The target is a chalcone isomerase family protein from Pseudomonadota.

Target sequence: MKNFRACCLALIFLTLSAAAAPRAQAAQLAGVTMPDTESLGAQTLTLNGIGLRTFSFLHVHVYVAALYLPQPMTSASSILQSTAPKILWLHFLRNVSVSEVRKSWKKSLIANCVAPCTLSNAELDSFLATLKPVTAGENVEFIFSGQGLTAYENGQAAGHVNNPQMAQLVLAVFIGPHVDAPNLKTELLGGH

Starting binder sequence: MEFEIRLVRFDPENPLKSIFEVDSSDDSGSMRLSAEEIVARAKKYGGEEMLKRALKKIEEAEAQ

In silico complex, binder last:
């Protein structure tokens, strides 16, 4: 049997189907890109704020920081007192020696360890001894919990502090009552 | 604005690569900056006194 009708149907292209590429959501600051979310086990943390650490009235760029929380928060005291998981991500823009890091951190830890802080100088010095130099482009990640913190430096596990008060104090260096970088604190708390 | 600077490494072949240690009253830490970083940022942020001191220290080191 021959005489079958060839039907030339117009090819209907759904051009709209090609426009559904997933859009990555990220914040950008000083040439650094930070994702809008971070996974931590089964939880998803959202970007609460992204900020730039500068040094002196010359505004020398030191690092970009990103604070991730389960829910948006603008109260530093509420964030510090919370036992919920938190991530603080630092991307360094310049080399920082161990002496520069320890000098700055020691003053900040002491300044923010106010009553009812019971951490001893020995505990502060023990934490400071774990700090390493960083080079431009390297990352430092702090993961906070109700039990303490875990630090990653240069993509490798750098330490674990099983002390809730020390973990709270480490975070207070960035968002506490006596920070060196009040603009960074405001930015991490979602300000502009 | 209060600051202190100290020349910590002089580079005779490229004086702009000389390194200063900078302390600023608005920060609890210190930072090492090159002379060229100080020049660039002082022009942008009004740090003429720091720039003058840095250039003077380089000039003194060149005279050795």
């Amino acid at each position: 049997m021959k005489n079958f009708r060839a039907c030339c149907l117009a090819l209907i292209f759904l051009t709209l189907s090609a426009a559904a590429a997933p859009r990555a959501q990220a914040a950008q600051l000083a040439g650094v890109t930070m994702p809008d979310t971070e996974s931590l086990g089964a939880q998803t943390l959202t970007l609460n704020g992204i900020g730039l650490r500068t040094f002196s009235f010359l505004h020398v760029h030191v690092y970009v920081a990103a604070l991730y929380l389960p829910q948006p928060m603008t109260s530093a005291s509420s964030i510090l007192q919370s036992t919920a998981p938190k991530i603080l991500w630092l991307h360094f823009l310049r080399n920082v020696s161990v002496s520069e890091v320890r000098k700055s951190w020691k003053k900040s830890l002491i300044a923010n360890c106010v009553a009812p802080c019971t951490l001893s100088n020995a505990e502060l010095d023990s934490f400071l001894a774990t700090l390493k130099p960083v080079t431009a482009g390297e990352n430092v990640e702090f993961i906070f919990s109700g039990q303490g913190l875990t630090a990653y430096e240069n993509g490798q596990a750098a330490g674990h502090v099983n002390n809730p008060q020390m973990a709270q104090l480490v975070l207070a260096v960035f968002i506490g009552p006596h920070v060196d970088a009040p603009n960074l604190k405001t930015e991490l708390l979602g300000g502009h | 604005m209060e600051f202190e600077i100290r020349l910590v490494r002089f580079d005779p072949e490229n004086p702009l690569k000389s390194i200063f240690e900078v302390d600023s009253s608005d920060d609890s830490g210190s930072m090492r900056l090159s002379a060229e970083e100080i020049v660039a940022r002082a022009k942008k942020y009004g740090g003429e006194e720091m720039l003058k001191r840095a250039l003077k220290k380089i000039e003194e080191a060149e005279a050795q």

Every structure and every binding outcome described here was computed rather than measured, so experiments might show something different.

The Ser24Leu, Gly29Asn and Tyr45Leu variant was predicted to bind the target much worse than the starting design, the first parent. In that parent, binder Ser24, on strand 2, lay against target Ser56, Gly29 in the following loop made only marginal contact with Phe55 and Ser104, and Tyr45, on helix 1, covered Leu58 and His59. The variant gave no reliable placement on the target, so its new contacts are unknown. Loss of the aromatic ring at position 45 may have contributed, but the three substitutions were not separated. The parent was retained.

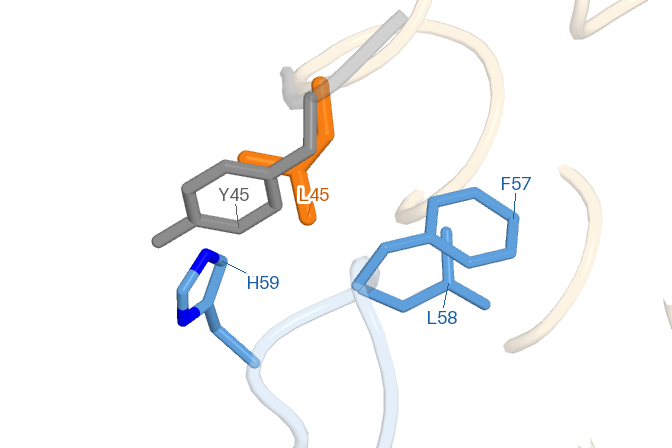
Close-up of Tyr45Leu laid onto the earlier design's pose, with the old side chain in gray, the new one in orange and target residues Phe57, Leu58 and His59 in blue. In every panel, a dashed line is a polar contact in that particular model; the text goes by what most predictions agree on, which may be fewer bonds.

If Gly29Asn and Tyr45Phe were engineered into this binder, the target was predicted to find it a far looser partner. Phenylalanine keeps the ring of Tyr45 but lacks its hydroxyl group, while asparagine adds a polar side chain to the loop where glycine had none. Again no dependable pose emerged. One possible inference is that the tyrosine hydroxyl matters beside Leu58 and His59, although Gly29Asn could equally have been responsible. Neither substitution was kept.

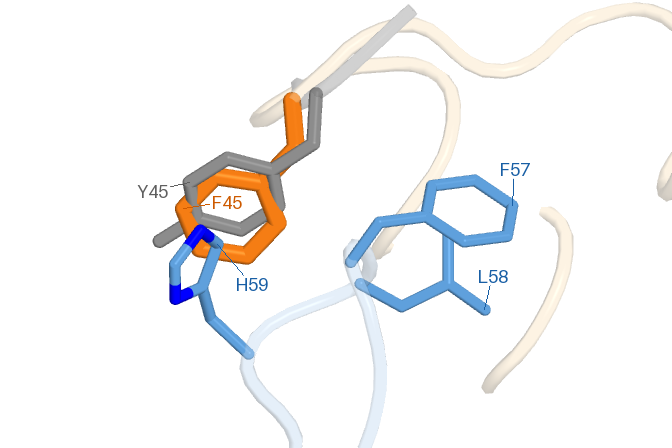
Close-up of Tyr45Phe laid onto the earlier design's pose, with target residues Phe57, Leu58 and His59.

Introduced into the binder, Arg32Tyr and Arg41Asn gave a predicted affinity that was improved. Position 32, on strand 3, held backbone hydrogen bonds to target Arg94 and Glu100 before and after the change, and the tyrosine side chain added contacts with Ser97 and Glu100. On helix 1, the Arg41 side chain had hydrogen-bonded to the backbone of Leu58 and His59 and touched Leu58 and Val60; Asn41 kept only the Leu58 contact. The broad tyrosine ring probably offered more contact surface at the edge of the target helix, but the pair was not split. Both substitutions were carried forward in the new parent.

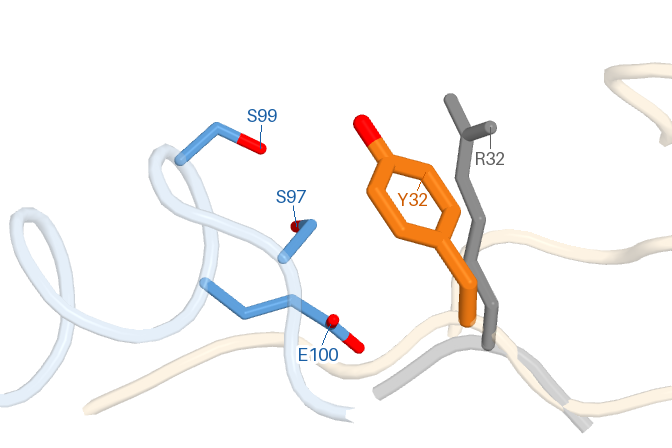
Close-up of Arg32Tyr, with target residues Ser97, Ser99 and Glu100.

Incorporating Asp23Glu, Tyr32Lys and Met50Gln was predicted to reduce affinity. Glu23, on strand 2, preserved the salt bridge to target Lys103. Lys32 retained the backbone hydrogen bonds to Arg94 and Glu100 but lost the side-chain contacts with Ser97 and Glu100. On helix 2, Met50 had touched Phe57 and Leu58, whereas Gln50 reached only Phe57. A plausible reason is that polar glutamine suits this greasy patch less well than methionine, though the three effects cannot be apportioned. The parent stood.

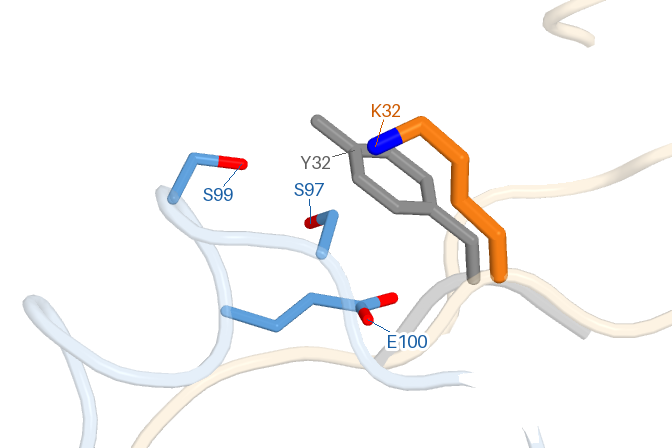
Close-up of Tyr32Lys, with target residues Ser97, Ser99 and Glu100.

Asp27Glu, Met31Lys and Tyr45His, compared with the parent, were predicted to reduce affinity for the target greatly. Loop residue Asp27 had formed a salt bridge with target Arg53 and touched Phe55, despite lying near the like-charged Asp180. Met31, on strand 3, had rested against Phe55, Val62 and Arg94, and Tyr45 against Leu58 and His59. No trustworthy pose was obtained for the variant. Lysine at position 31 would bring positive charge to a largely apolar site that also contains Arg94, a likely but unisolated liability. All three substitutions were dropped.

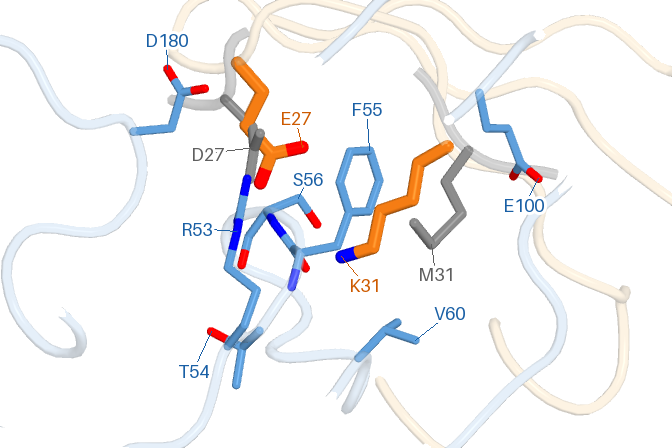
Close-up of Asp27Glu and Met31Lys laid onto the earlier design's pose, with target residues including Arg53, Phe55, Val60 and Asp180.

The Gly29Pro variant was predicted to bind the target much worse. Here the substitution stood alone, in the loop between strands 2 and 3, where glycine had barely met Phe55 and Ser104. The variant had no credible predicted placement. Proline is more rigid than glycine, so it may have disturbed the loop in this particular background, but the contacts neither confirm nor exclude that. Gly29 remained in the parent.

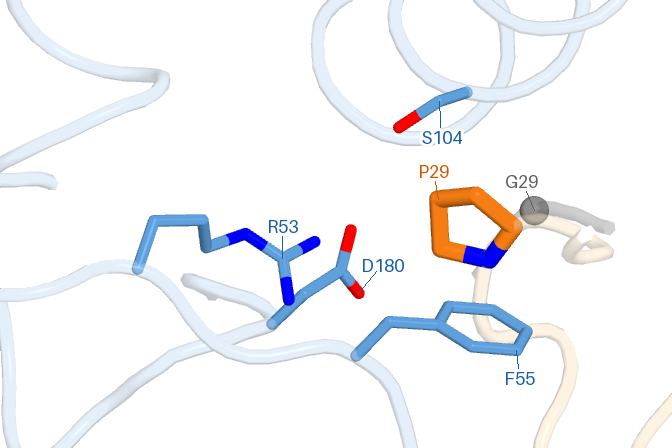
Close-up of Gly29Pro laid onto the earlier design's pose, with target residues Arg53, Phe55, Ser104 and Asp180.

If Val22Met were engineered into this binder, the target was predicted to find it an essentially unchanged partner. Val22, on strand 2, touched Phe55; the longer methionine touched Phe55, Phe57 and Leu58. Both side chains are apolar and suit this hydrophobic surface, which may be why the exchange was tolerated. The extra contacts brought no clear predicted gain, and the parent kept valine.

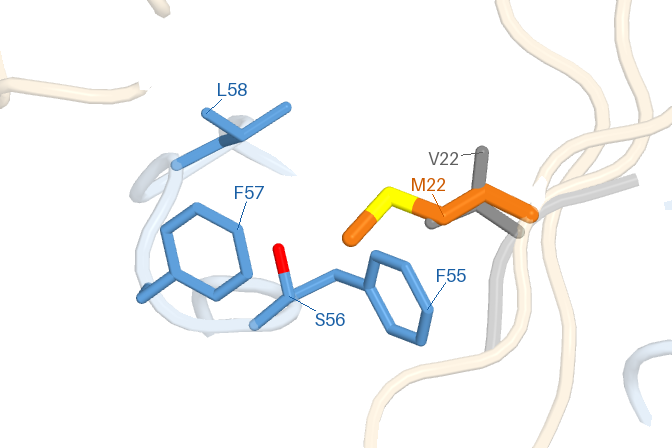
Close-up of Val22Met, with target residues Phe55, Ser56, Phe57 and Leu58.

Introduced into the binder, Asp23Glu and Met31Ile gave a predicted affinity that was compromised. Glu23 made only slight contact with Lys103, where Asp23 had formed a salt bridge. Ile31 still met Phe55 and Arg94 but exchanged Val62 for Val60, and neighboring Val22 lost its contact with Phe55. The weakened charge pairing may have contributed, as may the change of apolar shape at position 31; the design does not distinguish them. Neither was carried forward.

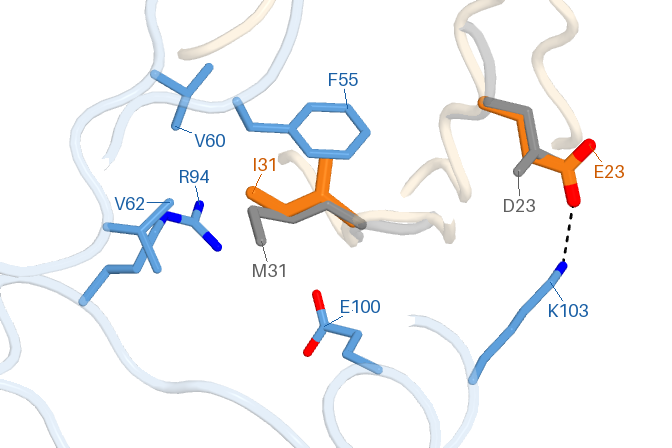
Close-up of Met31Ile and Asp23Glu, with target residues including Phe55, Val62, Arg94 and Lys103.

Incorporating Phe3Thr, Glu37Leu and Tyr45Leu was predicted to reduce affinity severely. Phe3, on strand 1, had lain against target Phe57; Glu37, on helix 1, had paired with Arg94; and Tyr45 had covered Leu58 and His59. The variant lacked a convincing pose. Threonine and leucine removed two aromatic rings, and the second leucine removed a negative charge opposite arginine, so a loss of complementary chemistry is a reasonable but collective explanation. The parent was unchanged.

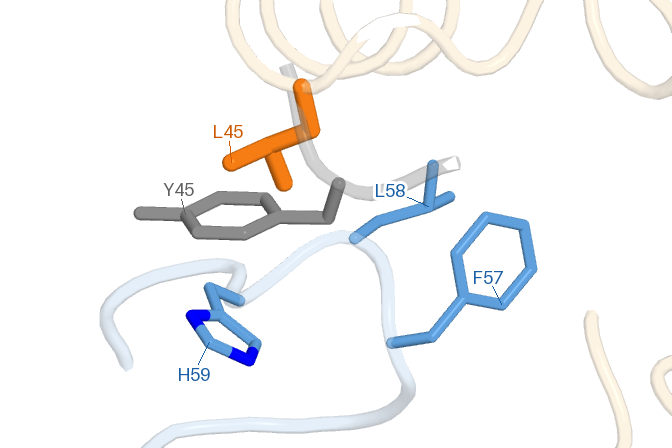
Close-up of Tyr45Leu, with target residues Phe57, Leu58 and His59.

Glu37Tyr and Tyr45Glu, compared with the parent, were predicted to reduce affinity for the target by a large margin. The substitutions took away the acidic partner of Arg94 and placed an acid where an aromatic ring had rested on Leu58 and His59. Once more, the modelled binder could not be positioned reliably. The charge at position 45 was probably a poor match for Leu58, but its effect cannot be separated from the loss of Glu37. Both original residues stayed.

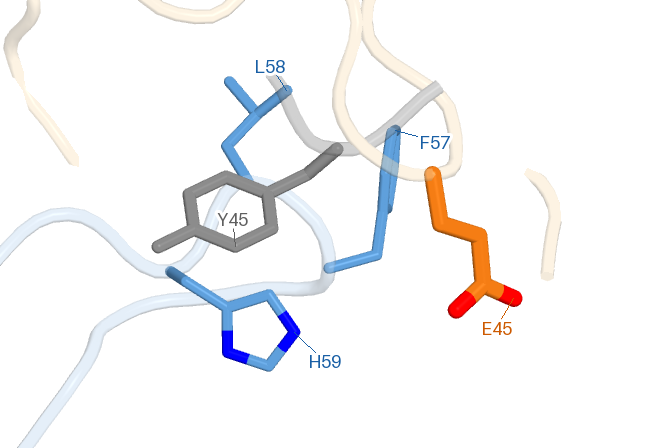
Close-up of Tyr45Glu laid onto the earlier design's pose, with target residues Phe57, Leu58 and His59.

The Met50Ile variant was predicted to bind the target better. This was a single substitution on helix 2, so the predicted gain belongs to it. Met50 and Ile50 both touched Phe57 and Leu58, and the listed contacts therefore do not account for the difference. Isoleucine is branched and less flexible than methionine, which might favor a more settled apolar contact. Ile50 entered the new parent alongside Tyr32 and Asn41.

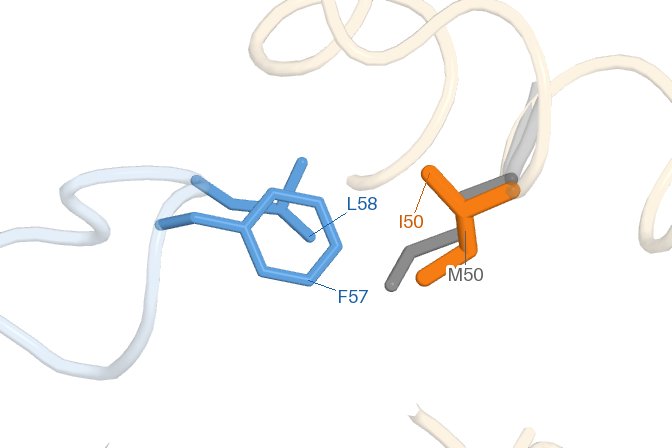
Close-up of Met50Ile, with target residues Phe57 and Leu58.

If Phe3Met and Gly29Arg were engineered into this binder, the target was predicted to find it a much looser partner. Met3 touched Phe57 and Leu58, whereas Phe3 had touched Phe57 alone. Arg29 gained a hydrogen bond to Ser104 and a salt bridge with Asp180, but it also lay near the like-charged Arg53. Meanwhile, Ile50 lost both Phe57 and Leu58. The new polar contacts evidently did not compensate in the prediction, perhaps because that apolar anchor was lost. The parent was retained.

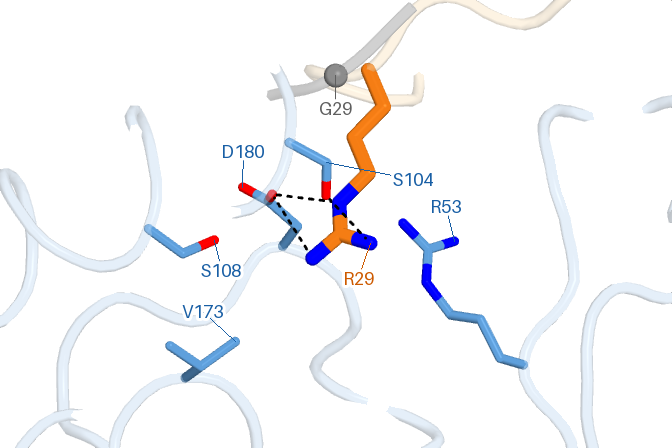
Close-up of Gly29Arg, with target residues Arg53, Ser104, Ser108, Val173 and Asp180.

Introduced into the binder, Ala54Met gave a predicted affinity that was roughly conserved. Position 54, on helix 2, had no steady target contact with either side chain. Elsewhere, the Asp27 side chain gained a hydrogen bond to the backbone of target Ser56. The neutral result is consistent with a position outside the direct interface, where a larger apolar side chain has little to meet. Alanine stayed in the parent.

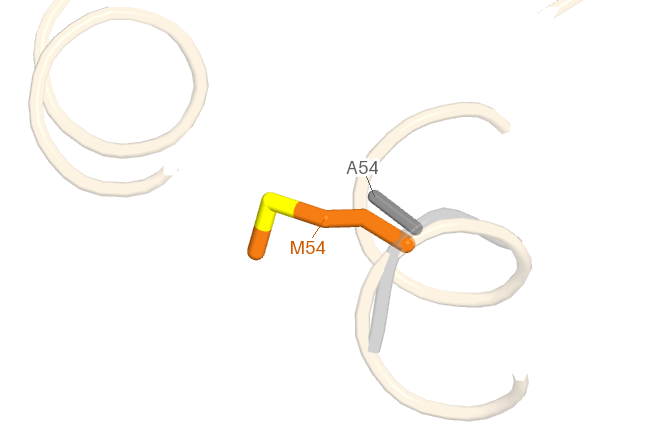
Close-up of Ala54Met, where no target residue is close enough to be drawn.

Incorporating Asp23Glu, Gly29Pro and Ala54Met was predicted to boost affinity. Position 23 went from marginal contact with Lys103 to no steady contact, and position 54 remained without one. Pro29, however, lay against Lys103 and Ser104. Asp27 gained contact with Ser56 and a side-chain hydrogen bond to its backbone, while Leu33 gained Phe55; Ser28 lost its hydrogen bond to Asp180. The added loop contacts may have helped, but no single substitution can take the credit, particularly since Gly29Pro had failed alone in an earlier background. All three joined the parent.

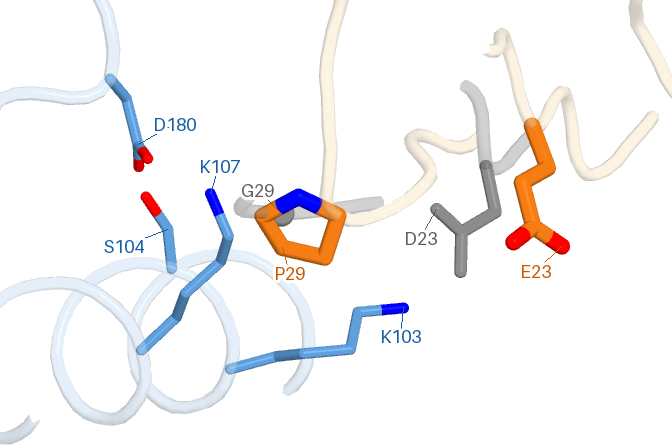
Close-up of Gly29Pro and Asp23Glu, with target residues Lys103, Ser104, Lys107 and Asp180.

Tyr45Trp, compared with the parent, was predicted to reduce affinity for the target drastically. This substitution was tested alone. Tyr45 had rested on Leu58 and His59, and the tryptophan variant yielded no dependable pose. Tryptophan is aromatic but bulkier, so the site probably has little tolerance for added size. Tyrosine was kept.

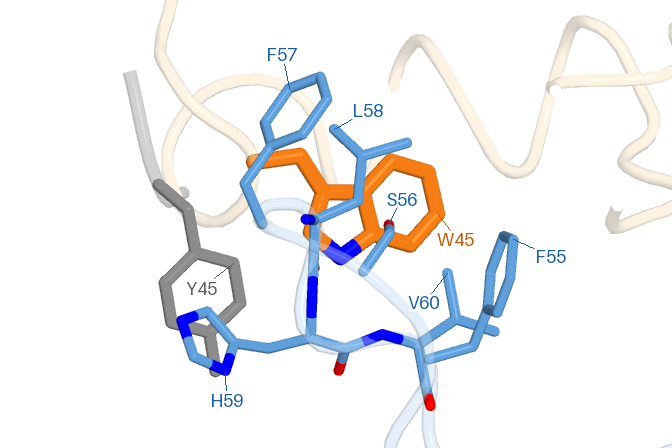
Close-up of Tyr45Trp laid onto the earlier design's pose, with target residues including Phe57, Leu58, His59 and Val60.

The Glu21Ser, Leu33Lys and Glu37Arg variant was predicted to bind the target much worse. Glu21, on strand 2, had formed a salt bridge with Lys103; Leu33, on strand 3, had touched Phe55 and Val60; and Glu37 had paired with Arg94. The variant had no well-defined placement. Arginine would set like charge against Arg94, and lysine would put charge on an apolar patch, so mismatched chemistry probably contributed, with the shares unknown. None of the three was adopted.

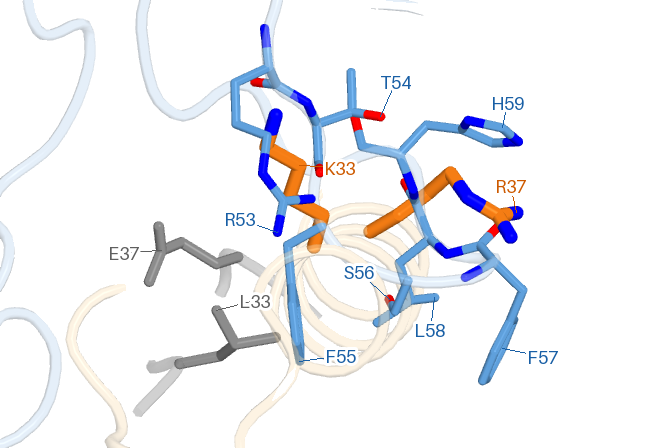
Close-up of Leu33Lys and Glu37Arg laid onto the earlier design's pose, with target residues including Arg53, Phe55, Phe57 and Leu58.

If Asp27Ser and Pro29Gly were engineered into this binder, the target was predicted to find it a looser partner. Ser27 kept Phe55 and the side-chain hydrogen bond to the backbone of Ser56, but lost the salt bridge with Arg53. Gly29 gave up Lys103 and Ser104 for a marginal contact with Phe55. Leu33 also lost Phe55, and Asn41 lost Val60. Removing the negative charge opposite Arg53 was a likely cost, though the proline reversal may have shared in it. The parent stood.

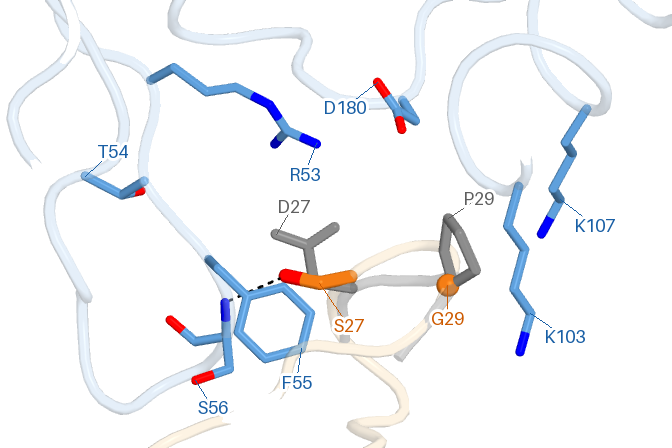
Close-up of Asp27Ser and Pro29Gly, with target residues including Arg53, Phe55, Lys103 and Asp180.

Introduced into the binder, Phe3Leu and Asp27Ile gave a predicted affinity that was heavily compromised. Leu3 touched Ser56, Phe57 and Leu58, more residues than Phe3 had. Ile27, by contrast, lost the Arg53 salt bridge and its contacts with Phe55 and Ser56, touching Asp180 instead. Nearby, Asp26 lost Ser56 and its side-chain hydrogen bond to the backbone of Phe57. An apolar side chain cannot replace the charge pairing with Arg53, which may explain part of the drop. Neither substitution was retained.

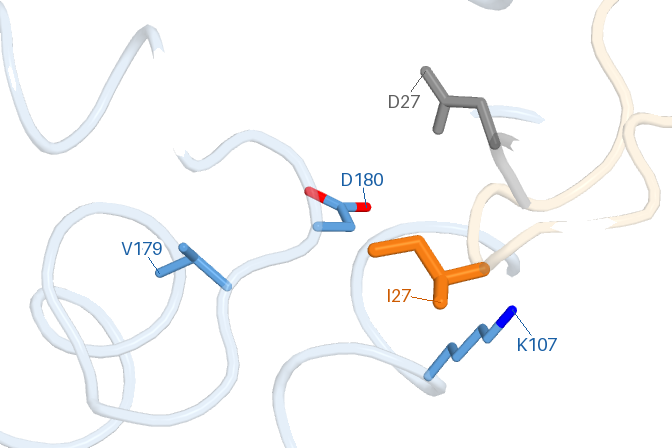
Close-up of Asp27Ile, with the old binder laid onto the new pose and target residues Lys107, Val179 and Asp180.

The best design overall was therefore the parent carrying Asp23Glu, Gly29Pro, Arg32Tyr, Arg41Asn, Met50Ile and Ala54Met, predicted to bind much better than the starting binder.

Final binder sequence: MEFEIRLVRFDPENPLKSIFEVESSDDSPSMYLSAEEIVANAKKYGGEEILKRMLKKIEEAEAQ

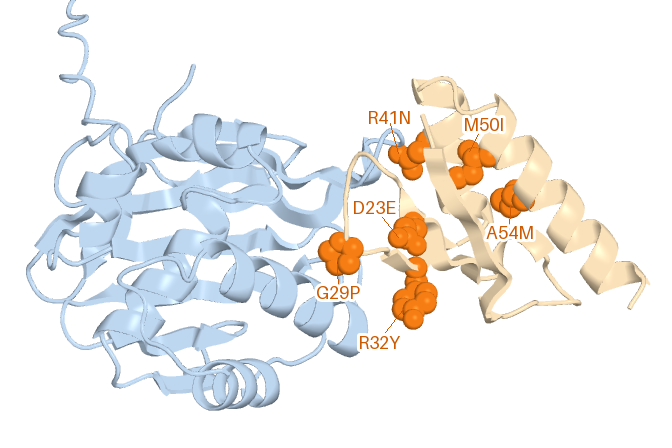
The whole final complex, with the target in pale blue, the binder in pale orange and the side chains that differ from the start as orange spheres.

Taken together, the predictions favor a binder that meets the target's Phe55, Phe57 and Leu58 with apolar and aromatic side chains and answers its basic residues with acids. Tyr45 was the most restrictive position: tryptophan failed alone, and phenylalanine, leucine, histidine and glutamate failed in combinations, so tyrosine is best left in place. At position 50 an apolar side chain is favored, with isoleucine preferred to methionine. Position 22 accepted either valine or methionine. Phe3, Met31 and Leu33 are also best kept, although their replacements were tested only alongside other substitutions.

Acidic residues are favored at position 27 opposite Arg53, position 37 opposite Arg94 and position 21 opposite Lys103. Every replacement there accompanied a predicted loss, but never in isolation; even glutamate for Asp27 appeared only in a failed combination. Tyrosine at position 32 is supported by its added contacts, again without a clean single test. Position 29 depends on context: proline failed alone in one background but belonged to an improved combination in another. Positions 23 and 54 seem more permissive, with little direct contact in the final design. What the predictions advise against is lysine on the apolar patch, positive charge facing Arg94, and any change to Tyr45.